# Interface Requirements of a Nanobody against a Fic-Family Toxin

## Sequences and target site

The target is the toxin component of a toxin-antitoxin system, a Fic-family protein from Veillonellaceae; the sequence may be a single domain of it. The binder is a nanobody of 117 residues, numbered here sequentially along the chain.

Target: MGNDLYPSLYDKAAQLCYGIANNHPFIDGNKRTALHSMYVYLIINGYDITASQQDVENLIINVAAGNITNTELAYWLKVNTKEITRN

Starting binder: EVQLVESGGGLVQPGGSLRLSCAASGGTFSDYIVGWFRQAPGKEREFVAAIVVEDGFTAYADSVKGRFTISADNSKNTAYLQMNSLKPEDTAVYYCAKLGFGDADDWGQGTLVTVSS

Backbone model:
């Protein structure tokens, strides 16, 4: 079941983030809520973000500004996540 | 190097409580996202709870919501998992991990929690 969700994981995380960031684009709380909601979704599914916090914050700003599509966000997440594993 | 040490596991009766600790060294604790995970024998590791130490944002698995509380104390470089109303299904080795923005996750060694009558 988890493996069957791998290709859609990034799409769902991107949709969640995009929807929150764009509902209230002028409220700073929406950016942080979008970040946390997207991140929690990934963590619950066993994935962590590899990009820096600043890079993720810049990404969310660009989503809210309309500079990044939902498809581009999903691809960004695919490149910038990894499976949470024990080292 | 970041190191994490879990403690507080043990044997407890159903309905009981335990508090787990995750003491961190190395790095800057306020930058951490700390997660708790658990693994029962023969089962996959599952997410339990996480906290973003900097701003106190928390998240929980549905199976523990309302019973478990994650917290962090910056002055002690320690995260806690308060586990109330424990059930036999909570029996597992519990691991804390430093998660978040970076190249690698860091894990503790695990602490065993057994809930049995």
């Amino acid at each position: 079941m988890g493996n069957d969700l791998y290709p859609s994981l990034y799409d769902k995380a991107a949709q969640l983030c995009y929807g929150i960031a764009n509902n209230h684009p002028f409220i700073d709380g929406n950016k942080r809520t979008a970040l946390h909601s997207m991140y929690v979704y990934l963590i619950i599914n066993g994935y962590d973000i590899t990009a820096s916090q600043q890079d993720v914050e810049n990404l969310i700003i660009n989503v809210a500004a309309g500079n990044i599509t939902n498809t581009e966000l999903a691809y960004w997440l695919k490149v910038n996540t990894k499976e949470i594993t024990r080292n | 190097e970041v190191q994490l040490v879990e403690s507080g596991g043990g044997l407890v009766q159903p309905g009981g409580s335990l508090r787990l600790s995750c003491a961190a060294s190395g790095g800057t604790f306020s930058d951490y996202i700390v997660g708790w995970f658990r693994q029962a024998p023969g089962k996959e590791r599952e997410f339990v709870a996480a906290i973003v130490v900097e701003d106190g944002f928390t998240a929980y698995a549905d199976s523990v919501k309302g019973r478990f509380t994650i917290s962090a104390d910056n002055s002690k470089n320690t995260a806690y998992l308060q586990m109330n109303s424990l059930k036999p299904e909570d029996t597992a080795v519990y691991y804390c991990a430093k998660l978040g923005f970076g190249d690698a996750d860091d894990w503790g060694q695990g602490t065993l929690v057994t809930v049995s009558s």

Every structure and every outcome below is a computational prediction; none is an assay result.

The target site combines several surfaces. Helices contribute Arg32, His36, Tyr39, Val40, Ile43, Ile44, Gln53 and Val56. Strand residues Asp48, Ile49 and Lys82 lie alongside, and loops add Thr50, Ala51, Ser52, Ile84, Thr85 and Arg86. The site therefore offers greasy patches, exposed backbone and charges of both signs. Each mutant is compared with the incumbent, the best design so far.

## CDR3 and the CDR2 acid Glu54

The first mutation is Leu99→Glu, in CDR3 of the binder. The starting design has no reliably placed pose, so the contacts of Leu99 are unknown. The thing to know about Leu99→Glu is that it weakens the predicted interaction with the target, and the incumbent stays. Glu99 has no dependable placement either. A plausible reason is that a charged side chain replaces a greasy one.

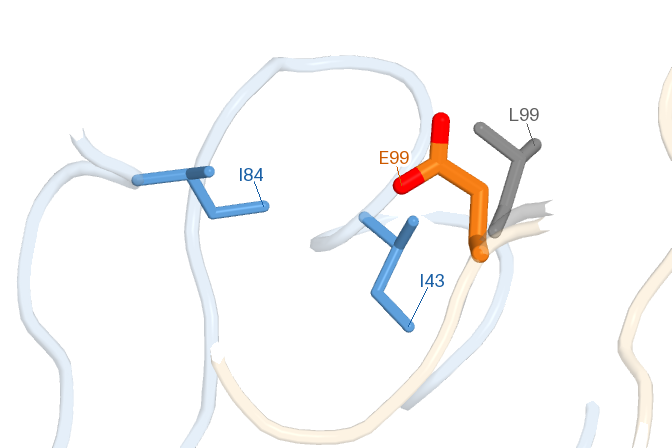
Leu99→Glu, with the old side chain in gray, the new one in orange and target residues Ile43 and Ile84 in blue; the old binder is laid onto the new pose. Here and below, any dashes link polar atoms that lie close in one sampled model; only those that persist from model to model count as bonds in the text.

The next mutant changes two CDR3 residues, Phe101→Leu and Asp106→Ile; again, the old contacts cannot be assigned. Next to the incumbent, this double mutant is predicted to bind the target worse, and it is set aside. Its pose is also unsettled, so the contacts explain nothing. The loss of an aromatic ring at 101 may contribute, but the two mutations are not separated.

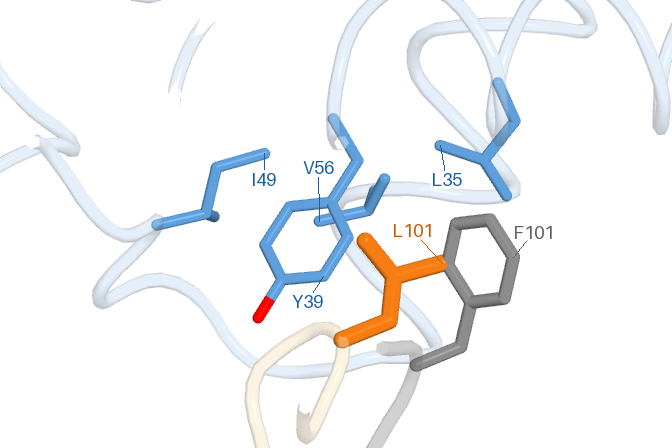
Phe101→Leu near target residues Leu35, Tyr39, Ile49 and Val56, with the old binder laid onto the new pose.

In CDR2, Glu54→Gln exchanges an acid for a neutral side chain of nearly the same size. The contacts of Glu54 are not defined. The mutant is built from the incumbent and, toward the target, is predicted to be neither stronger nor weaker; the incumbent keeps Glu54. Gln54 has no reliable contacts to report, and the result suggests that the charge matters little here.

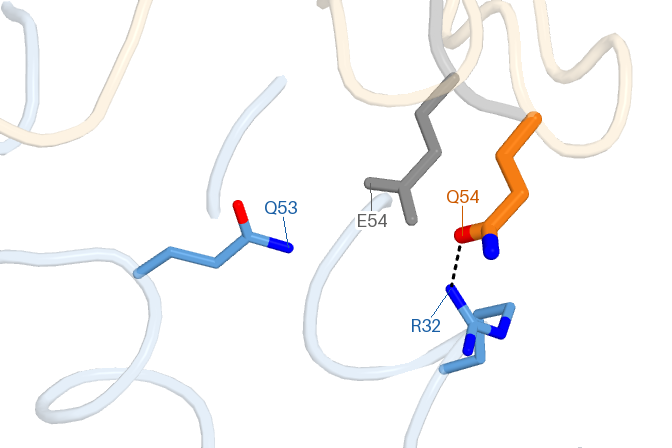
Glu54→Gln, with target residues Arg32 and Gln53.

## All three CDRs around Tyr39 and His36

One mutant now changes each CDR: Ile33→Thr in CDR1, Val52→Ile in CDR2 and Asp103→Ser in CDR3. None of the old residues has assignable contacts. For the binder carrying all three, association with the target is predicted to be favored over the incumbent, so the three mutations are carried forward together. Thr33 now lies against Tyr39 of the target, Ile52 against His36, and Ser103 just grazes Lys82. The larger greasy side chain at 52 may help cover His36, though no single mutation can be credited.

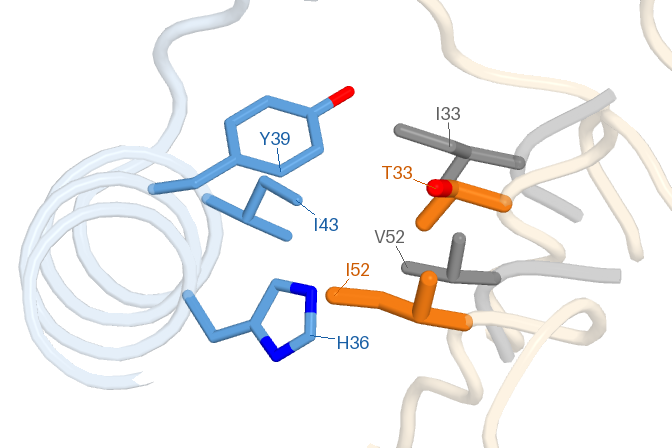
Ile33→Thr and Val52→Ile, with target residues His36, Tyr39 and Ile43.

The following mutant combines Ala59→Ile in CDR2 with Leu99→Ala and Gly102→Gln in CDR3. In the incumbent, Ala59 rests on Val40, Leu99 covers Ile43 and Ile84, and Gly102 pairs backbone to backbone with Thr50 and Ala51. Bottom line on the three mutations: much poorer predicted binding, and the incumbent stands. No trustworthy pose remains. Shrinking Leu99 probably sacrifices greasy contact, but the shares of the three changes are unknown.

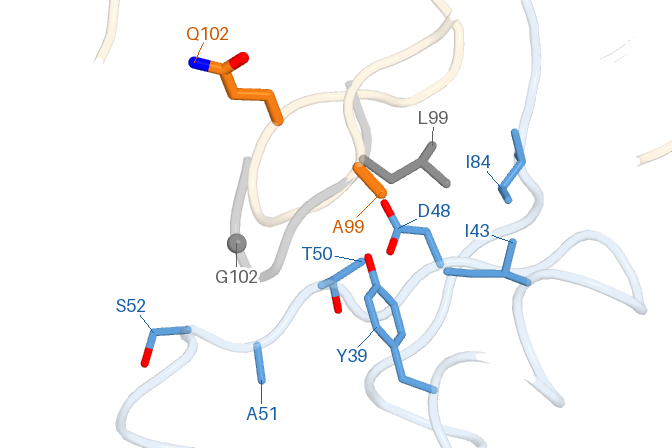
Leu99→Ala and Gly102→Gln, with target residues Tyr39, Ile43, Asp48, Thr50, Ala51, Ser52 and Ile84; the mutant is laid onto the earlier design's pose.

Ile52→Val in CDR2 is next paired with Gly100→His in CDR3. Ile52 sits against His36, while the backbone of Gly100 hydrogen-bonds to Tyr39 and Asp48. The double mutant looks like a far worse binder than the incumbent, by prediction, and is not kept. Neither new residue has a dependable contact. The bulk of histidine may be hard to fit where glycine brings its backbone close to the target, although the valine could also contribute.

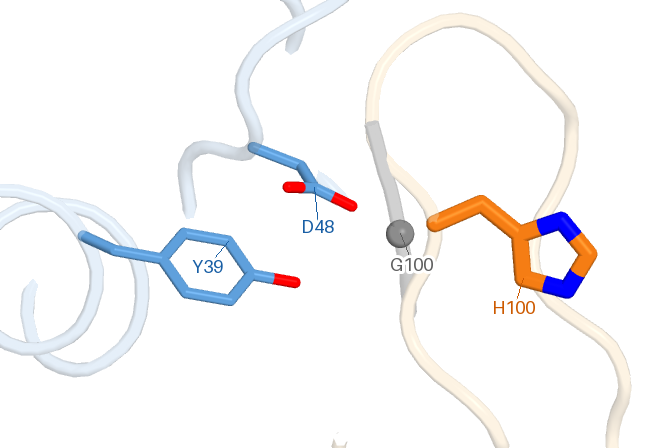
Gly100→His, with target residues Tyr39 and Asp48.

## CDR3 along the Asp48–Ser52 segment and Lys82

Gly102→Gln returns, this time with Gly56→Ser in CDR2. Gly102 still pairs through its backbone with Thr50 and Ala51; Gly56 has no steady contact with the target. The thing to know about this pair is that it strengthens the predicted interaction with the target, and both mutations join the incumbent. Ser56 still touches nothing steadily. Gln102 makes only light contact with Ile49, Thr50, Ala51 and Lys82, while Phe101 gains a backbone pairing with Ile49 and Leu99 loses its contact with Ile84. This exchange of contacts does not clearly explain the gain.

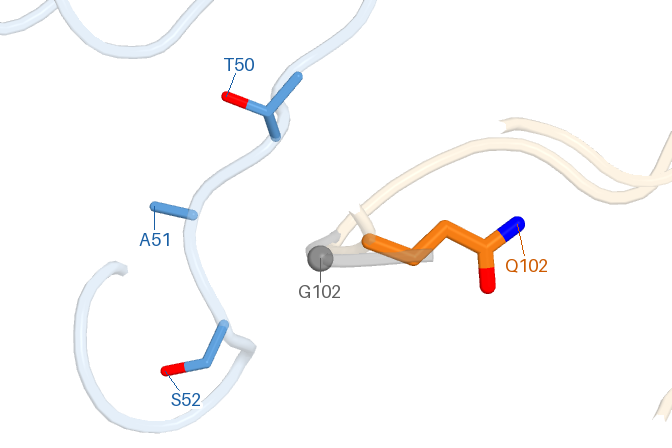
Gly102→Gln, with target residues Thr50, Ala51 and Ser52.

Three mutations follow: Asp31→Thr in CDR1, and Ala104→Glu and Asp105→Pro in CDR3. Asp31 has no steady contact and Ala104 only brushes Lys82. Asp105 forms a salt bridge with Lys82 but also sits near Asp48, a like charge. Next to the incumbent, the triple mutant is predicted to bind the target better, and all three changes are carried forward. Thr31 remains without steady contact, Glu104 touches Lys82 lightly, and Pro105 grazes Asp48, Ile84 and Thr85; Phe101 no longer rests on Ile49. Relief of the repulsion from Asp48 is a plausible benefit, but it is not isolated.

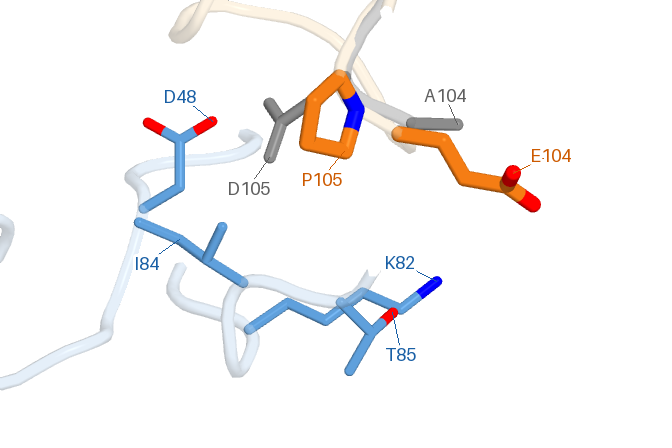
Asp105→Pro and Ala104→Glu, with target residues Asp48, Lys82, Ile84 and Thr85.

## The helix-facing residues and the tip of CDR3

The next mutant carries Thr33→Ile in CDR1, with Ile52→Asn and Phe57→His in CDR2. In the incumbent, Thr33 lies on Tyr39, Ile52 on His36, and Phe57 on both His36 and Val40. The mutant is built from the incumbent and, toward the target, is predicted to be much the weaker binder; it is dropped. The pose is no longer reliable. Placing more polar side chains at 52 and 57 probably weakens the greasy contact with the helix, though the three effects cannot be separated.

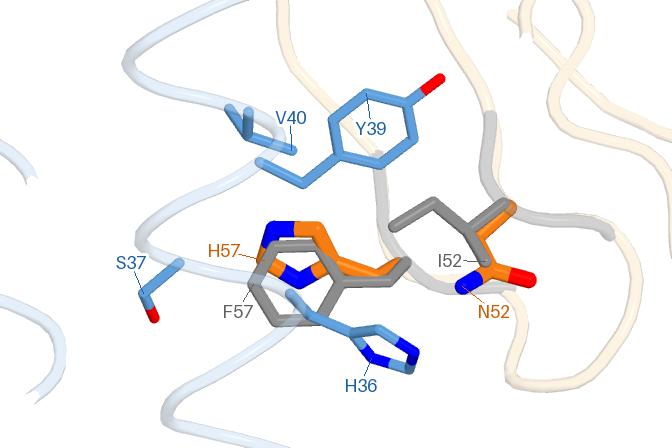
Phe57→His and Ile52→Asn, with target residues His36, Ser37, Tyr39 and Val40; the mutant is laid onto the earlier design's pose.

Phe101→His is tested alone. Phe101, in CDR3, pairs through its backbone with Ile49 and rests its ring on Ser52, Gln53 and Val56. For the binder carrying this mutation, association with the target is predicted to be favored over the incumbent, and His101 is carried forward. It keeps those contacts, and its side chain adds hydrogen bonds to the backbone of Ala51 and Gln53. Leu99 regains Ile84, while Ala59 loses Ile44. The likely advantage is a side chain that is both aromatic and polar.

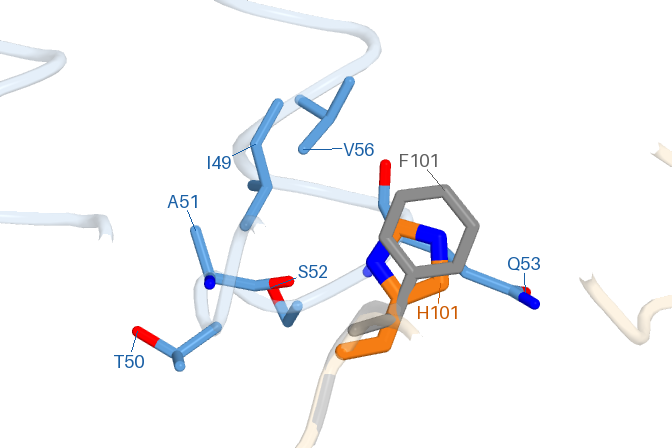
Phe101→His, with target residues Ile49, Thr50, Ala51, Ser52, Gln53 and Val56.

Thr31→Lys in CDR1 is then combined with Gly100→Ser in CDR3. Thr31 only skims Gln53; the backbone of Gly100 hydrogen-bonds to Tyr39 and Asp48. Bottom line on the pair: far poorer predicted binding, and neither mutation is kept. Lys31 has no steady contact and Ser100 barely reaches Asp48. His101 shifts onto Tyr39 and Gln102 onto Ser52, but His101 loses its hydrogen bonds with Ile49 and Ala51, and Leu99 leaves Asp48. Even a small side chain at 100 may disturb this close backbone contact, with the lysine's share unresolved.

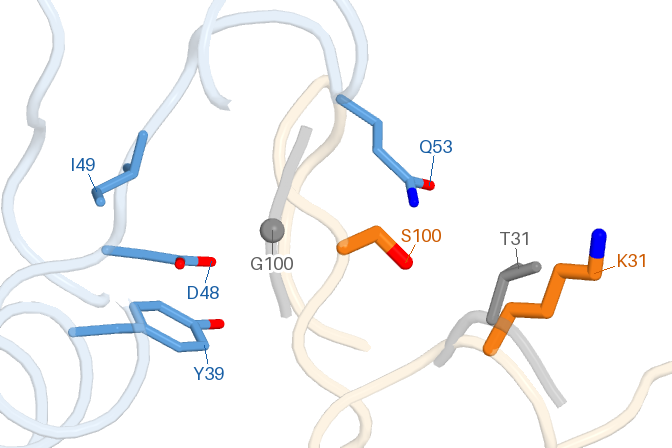
Gly100→Ser and Thr31→Lys, with target residues Tyr39, Asp48, Ile49 and Gln53.

## Asp55, Leu99 and their neighbors

Asp55→Ser in CDR2 is paired with Leu99→Gln in CDR3. Asp55 forms a salt bridge with Arg32 and both hydrogen-bonds to and rests against His36; Leu99 covers Ile43, Asp48 and Ile84. The double mutant looks like a far worse binder than the incumbent, by prediction, and is rejected. No reliable pose remains. The mutations remove a negative charge facing Arg32 and a greasy side chain facing the isoleucines, and either loss could matter.

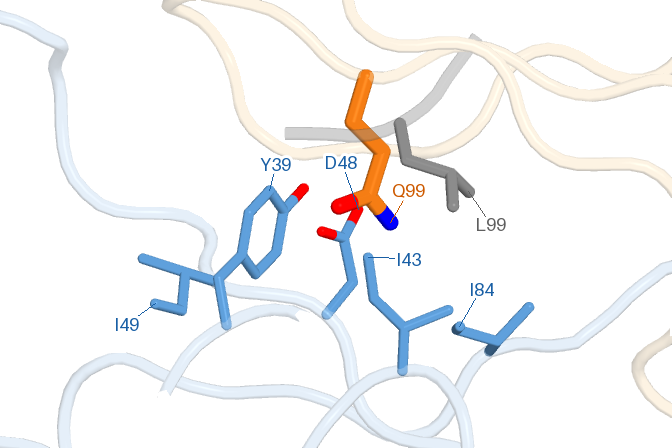
Leu99→Gln, with target residues Tyr39, Ile43, Asp48, Ile49 and Ile84; the mutant is laid onto the earlier design's pose.

Leu99→Phe is examined alone, replacing the leucine that rests on Ile43, Asp48 and Ile84 with a larger greasy residue. The thing to know about this mutation is that it weakens the predicted interaction with the target, so Leu99 stays. Phe99 touches the same three residues. Thr33 gains a hydrogen bond to Tyr39, Glu54 gains one to Gln53, and Ile52 reaches Tyr39, but Gly100 loses its backbone hydrogen bond to Tyr39. The added bulk may fit less well; the contacts alone do not settle it.

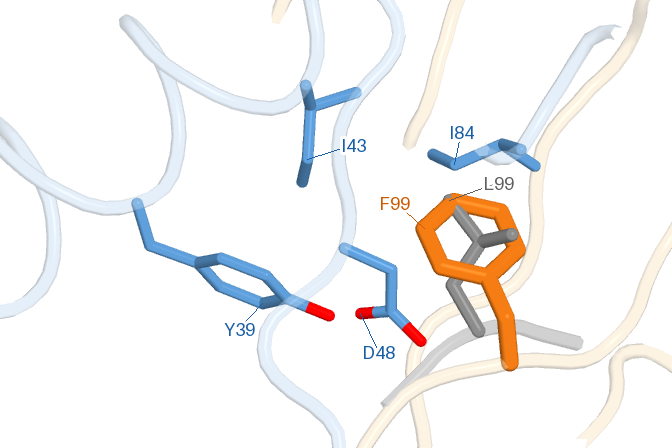
Leu99→Phe, with target residues Tyr39, Ile43, Asp48 and Ile84.

Leu99→Phe is also combined with Phe57→Leu in CDR2 and Ser103→Leu in CDR3. Phe57 lies on His36 and Val40, Leu99 keeps its usual three partners, and the backbone of Ser103 hydrogen-bonds to Lys82. Next to the incumbent, this mutant is predicted to bind the target far worse, and it is discarded. Its pose is not dependable. Loss of the aromatic ring at 57 may add to the cost of Phe99, but the combination does not isolate it.

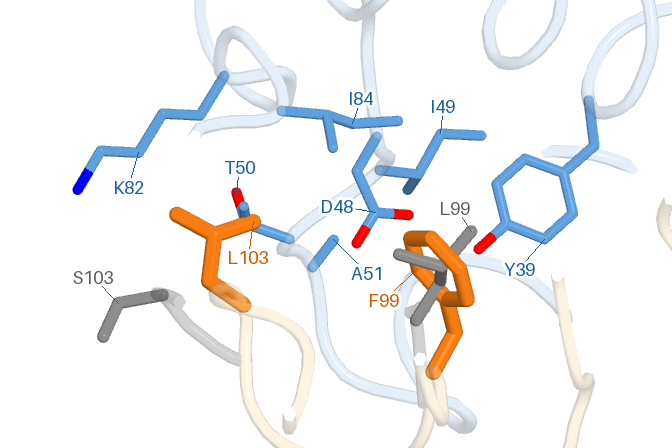
Leu99→Phe and Ser103→Leu, with target residues Tyr39, Asp48, Ile49, Thr50, Ala51, Lys82 and Ile84; the mutant is laid onto the earlier design's pose.

Another triple mutant joins Ile52→Asn in CDR2 to Leu99→Arg and His101→Tyr in CDR3. Ile52 rests on His36, Leu99 on Ile43, Asp48 and Ile84, and His101 supplies its hydrogen bonds to Ile49, Ala51 and Gln53. The mutant is built from the incumbent and, toward the target, is predicted to be by far the weaker binder; the incumbent is unchanged. No contact can be placed with confidence. Polar Asn52 and charged Arg99 both replace greasy side chains, a likely but unseparated handicap.

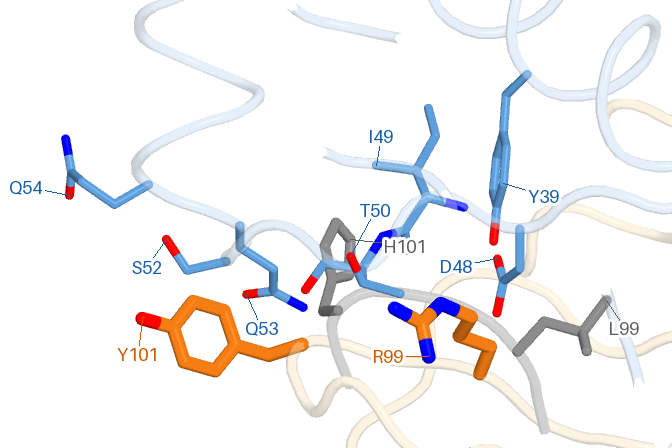
His101→Tyr and Leu99→Arg, with target residues Tyr39, Asp48, Ile49, Thr50, Ser52, Gln53 and Gln54; the mutant is laid onto the earlier design's pose.

Phe57→Leu appears again, now with Gln102→Phe and Pro105→Met in CDR3. Phe57 covers His36 and Val40, Gln102 pairs through its backbone with Thr50, and Pro105 skims Ile84 and Thr85. For the binder carrying these mutations, association with the target is predicted to be strongly disfavored relative to the incumbent, which remains in place. The new residues have no reliable contacts. Losing the ring at 57 is again a possible factor, but the three changes arrive together.

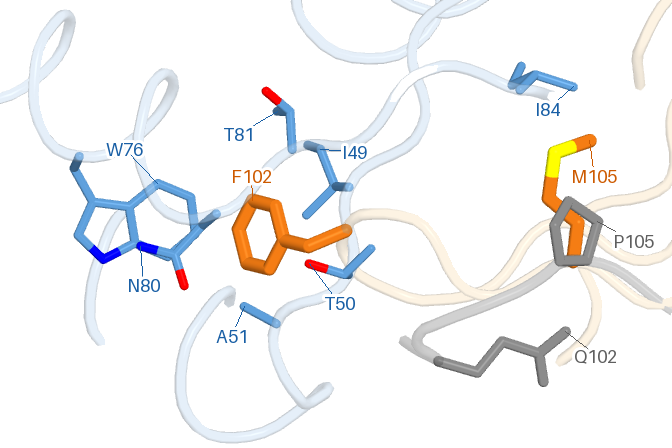
Gln102→Phe and Pro105→Met, with target residues Ile49, Thr50, Ala51, Trp76, Asn80, Thr81 and Ile84; the mutant is laid onto the earlier design's pose.

The overall best design is therefore the incumbent that carries His101. It is predicted to bind far better than the starting binder, with moderate confidence in its interface.

Final binder: EVQLVESGGGLVQPGGSLRLSCAASGGTFSTYTVGWFRQAPGKEREFVAAIIVEDSFTAYADSVKGRFTISADNSKNTAYLQMNSLKPEDTAVYYCAKLGHQSEPDWGQGTLVTVSS

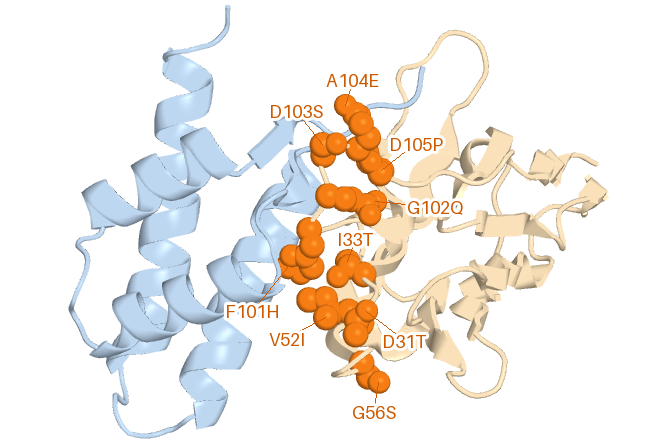
The whole final complex, with the target in pale blue, the binder in pale orange and the side chains that differ from the start as orange spheres.

## What this target wants from a binder

The predictions favor leucine at 99, against Ile43 and Ile84. Glutamate and phenylalanine are each worse there on their own; alanine, glutamine and arginine fail only in combinations. At 101, histidine is the best-supported choice, since it improves on phenylalanine in isolation by joining ring contact to hydrogen bonding.

Glycine at 100 appears valuable for its backbone contacts with Tyr39 and Asp48, and both replacements coincide with large losses. On the helix side, the predictions favor isoleucine at 52 and phenylalanine at 57, with Asp55 facing Arg32 and His36. The evidence for these positions comes from combined mutations, so it remains provisional.

Near Lys82, the final model places Glu104 in a salt bridge, while Pro105 avoids putting a negative charge beside Asp48. Gln102 and Ser103 contribute through their backbones, and large greasy replacements there appear only in failed combinations. Framework residues Phe37, Phe47 and Trp107 add greasy contact around Ile43, Ile44 and Ile84, but they are never varied.

Overall, the predictions favor a greasy core, an acid facing Arg32 and close backbone pairing along Asp48–Ala51. They advise against charge at 99, and more tentatively against side chains at 100 and polar replacements at 52.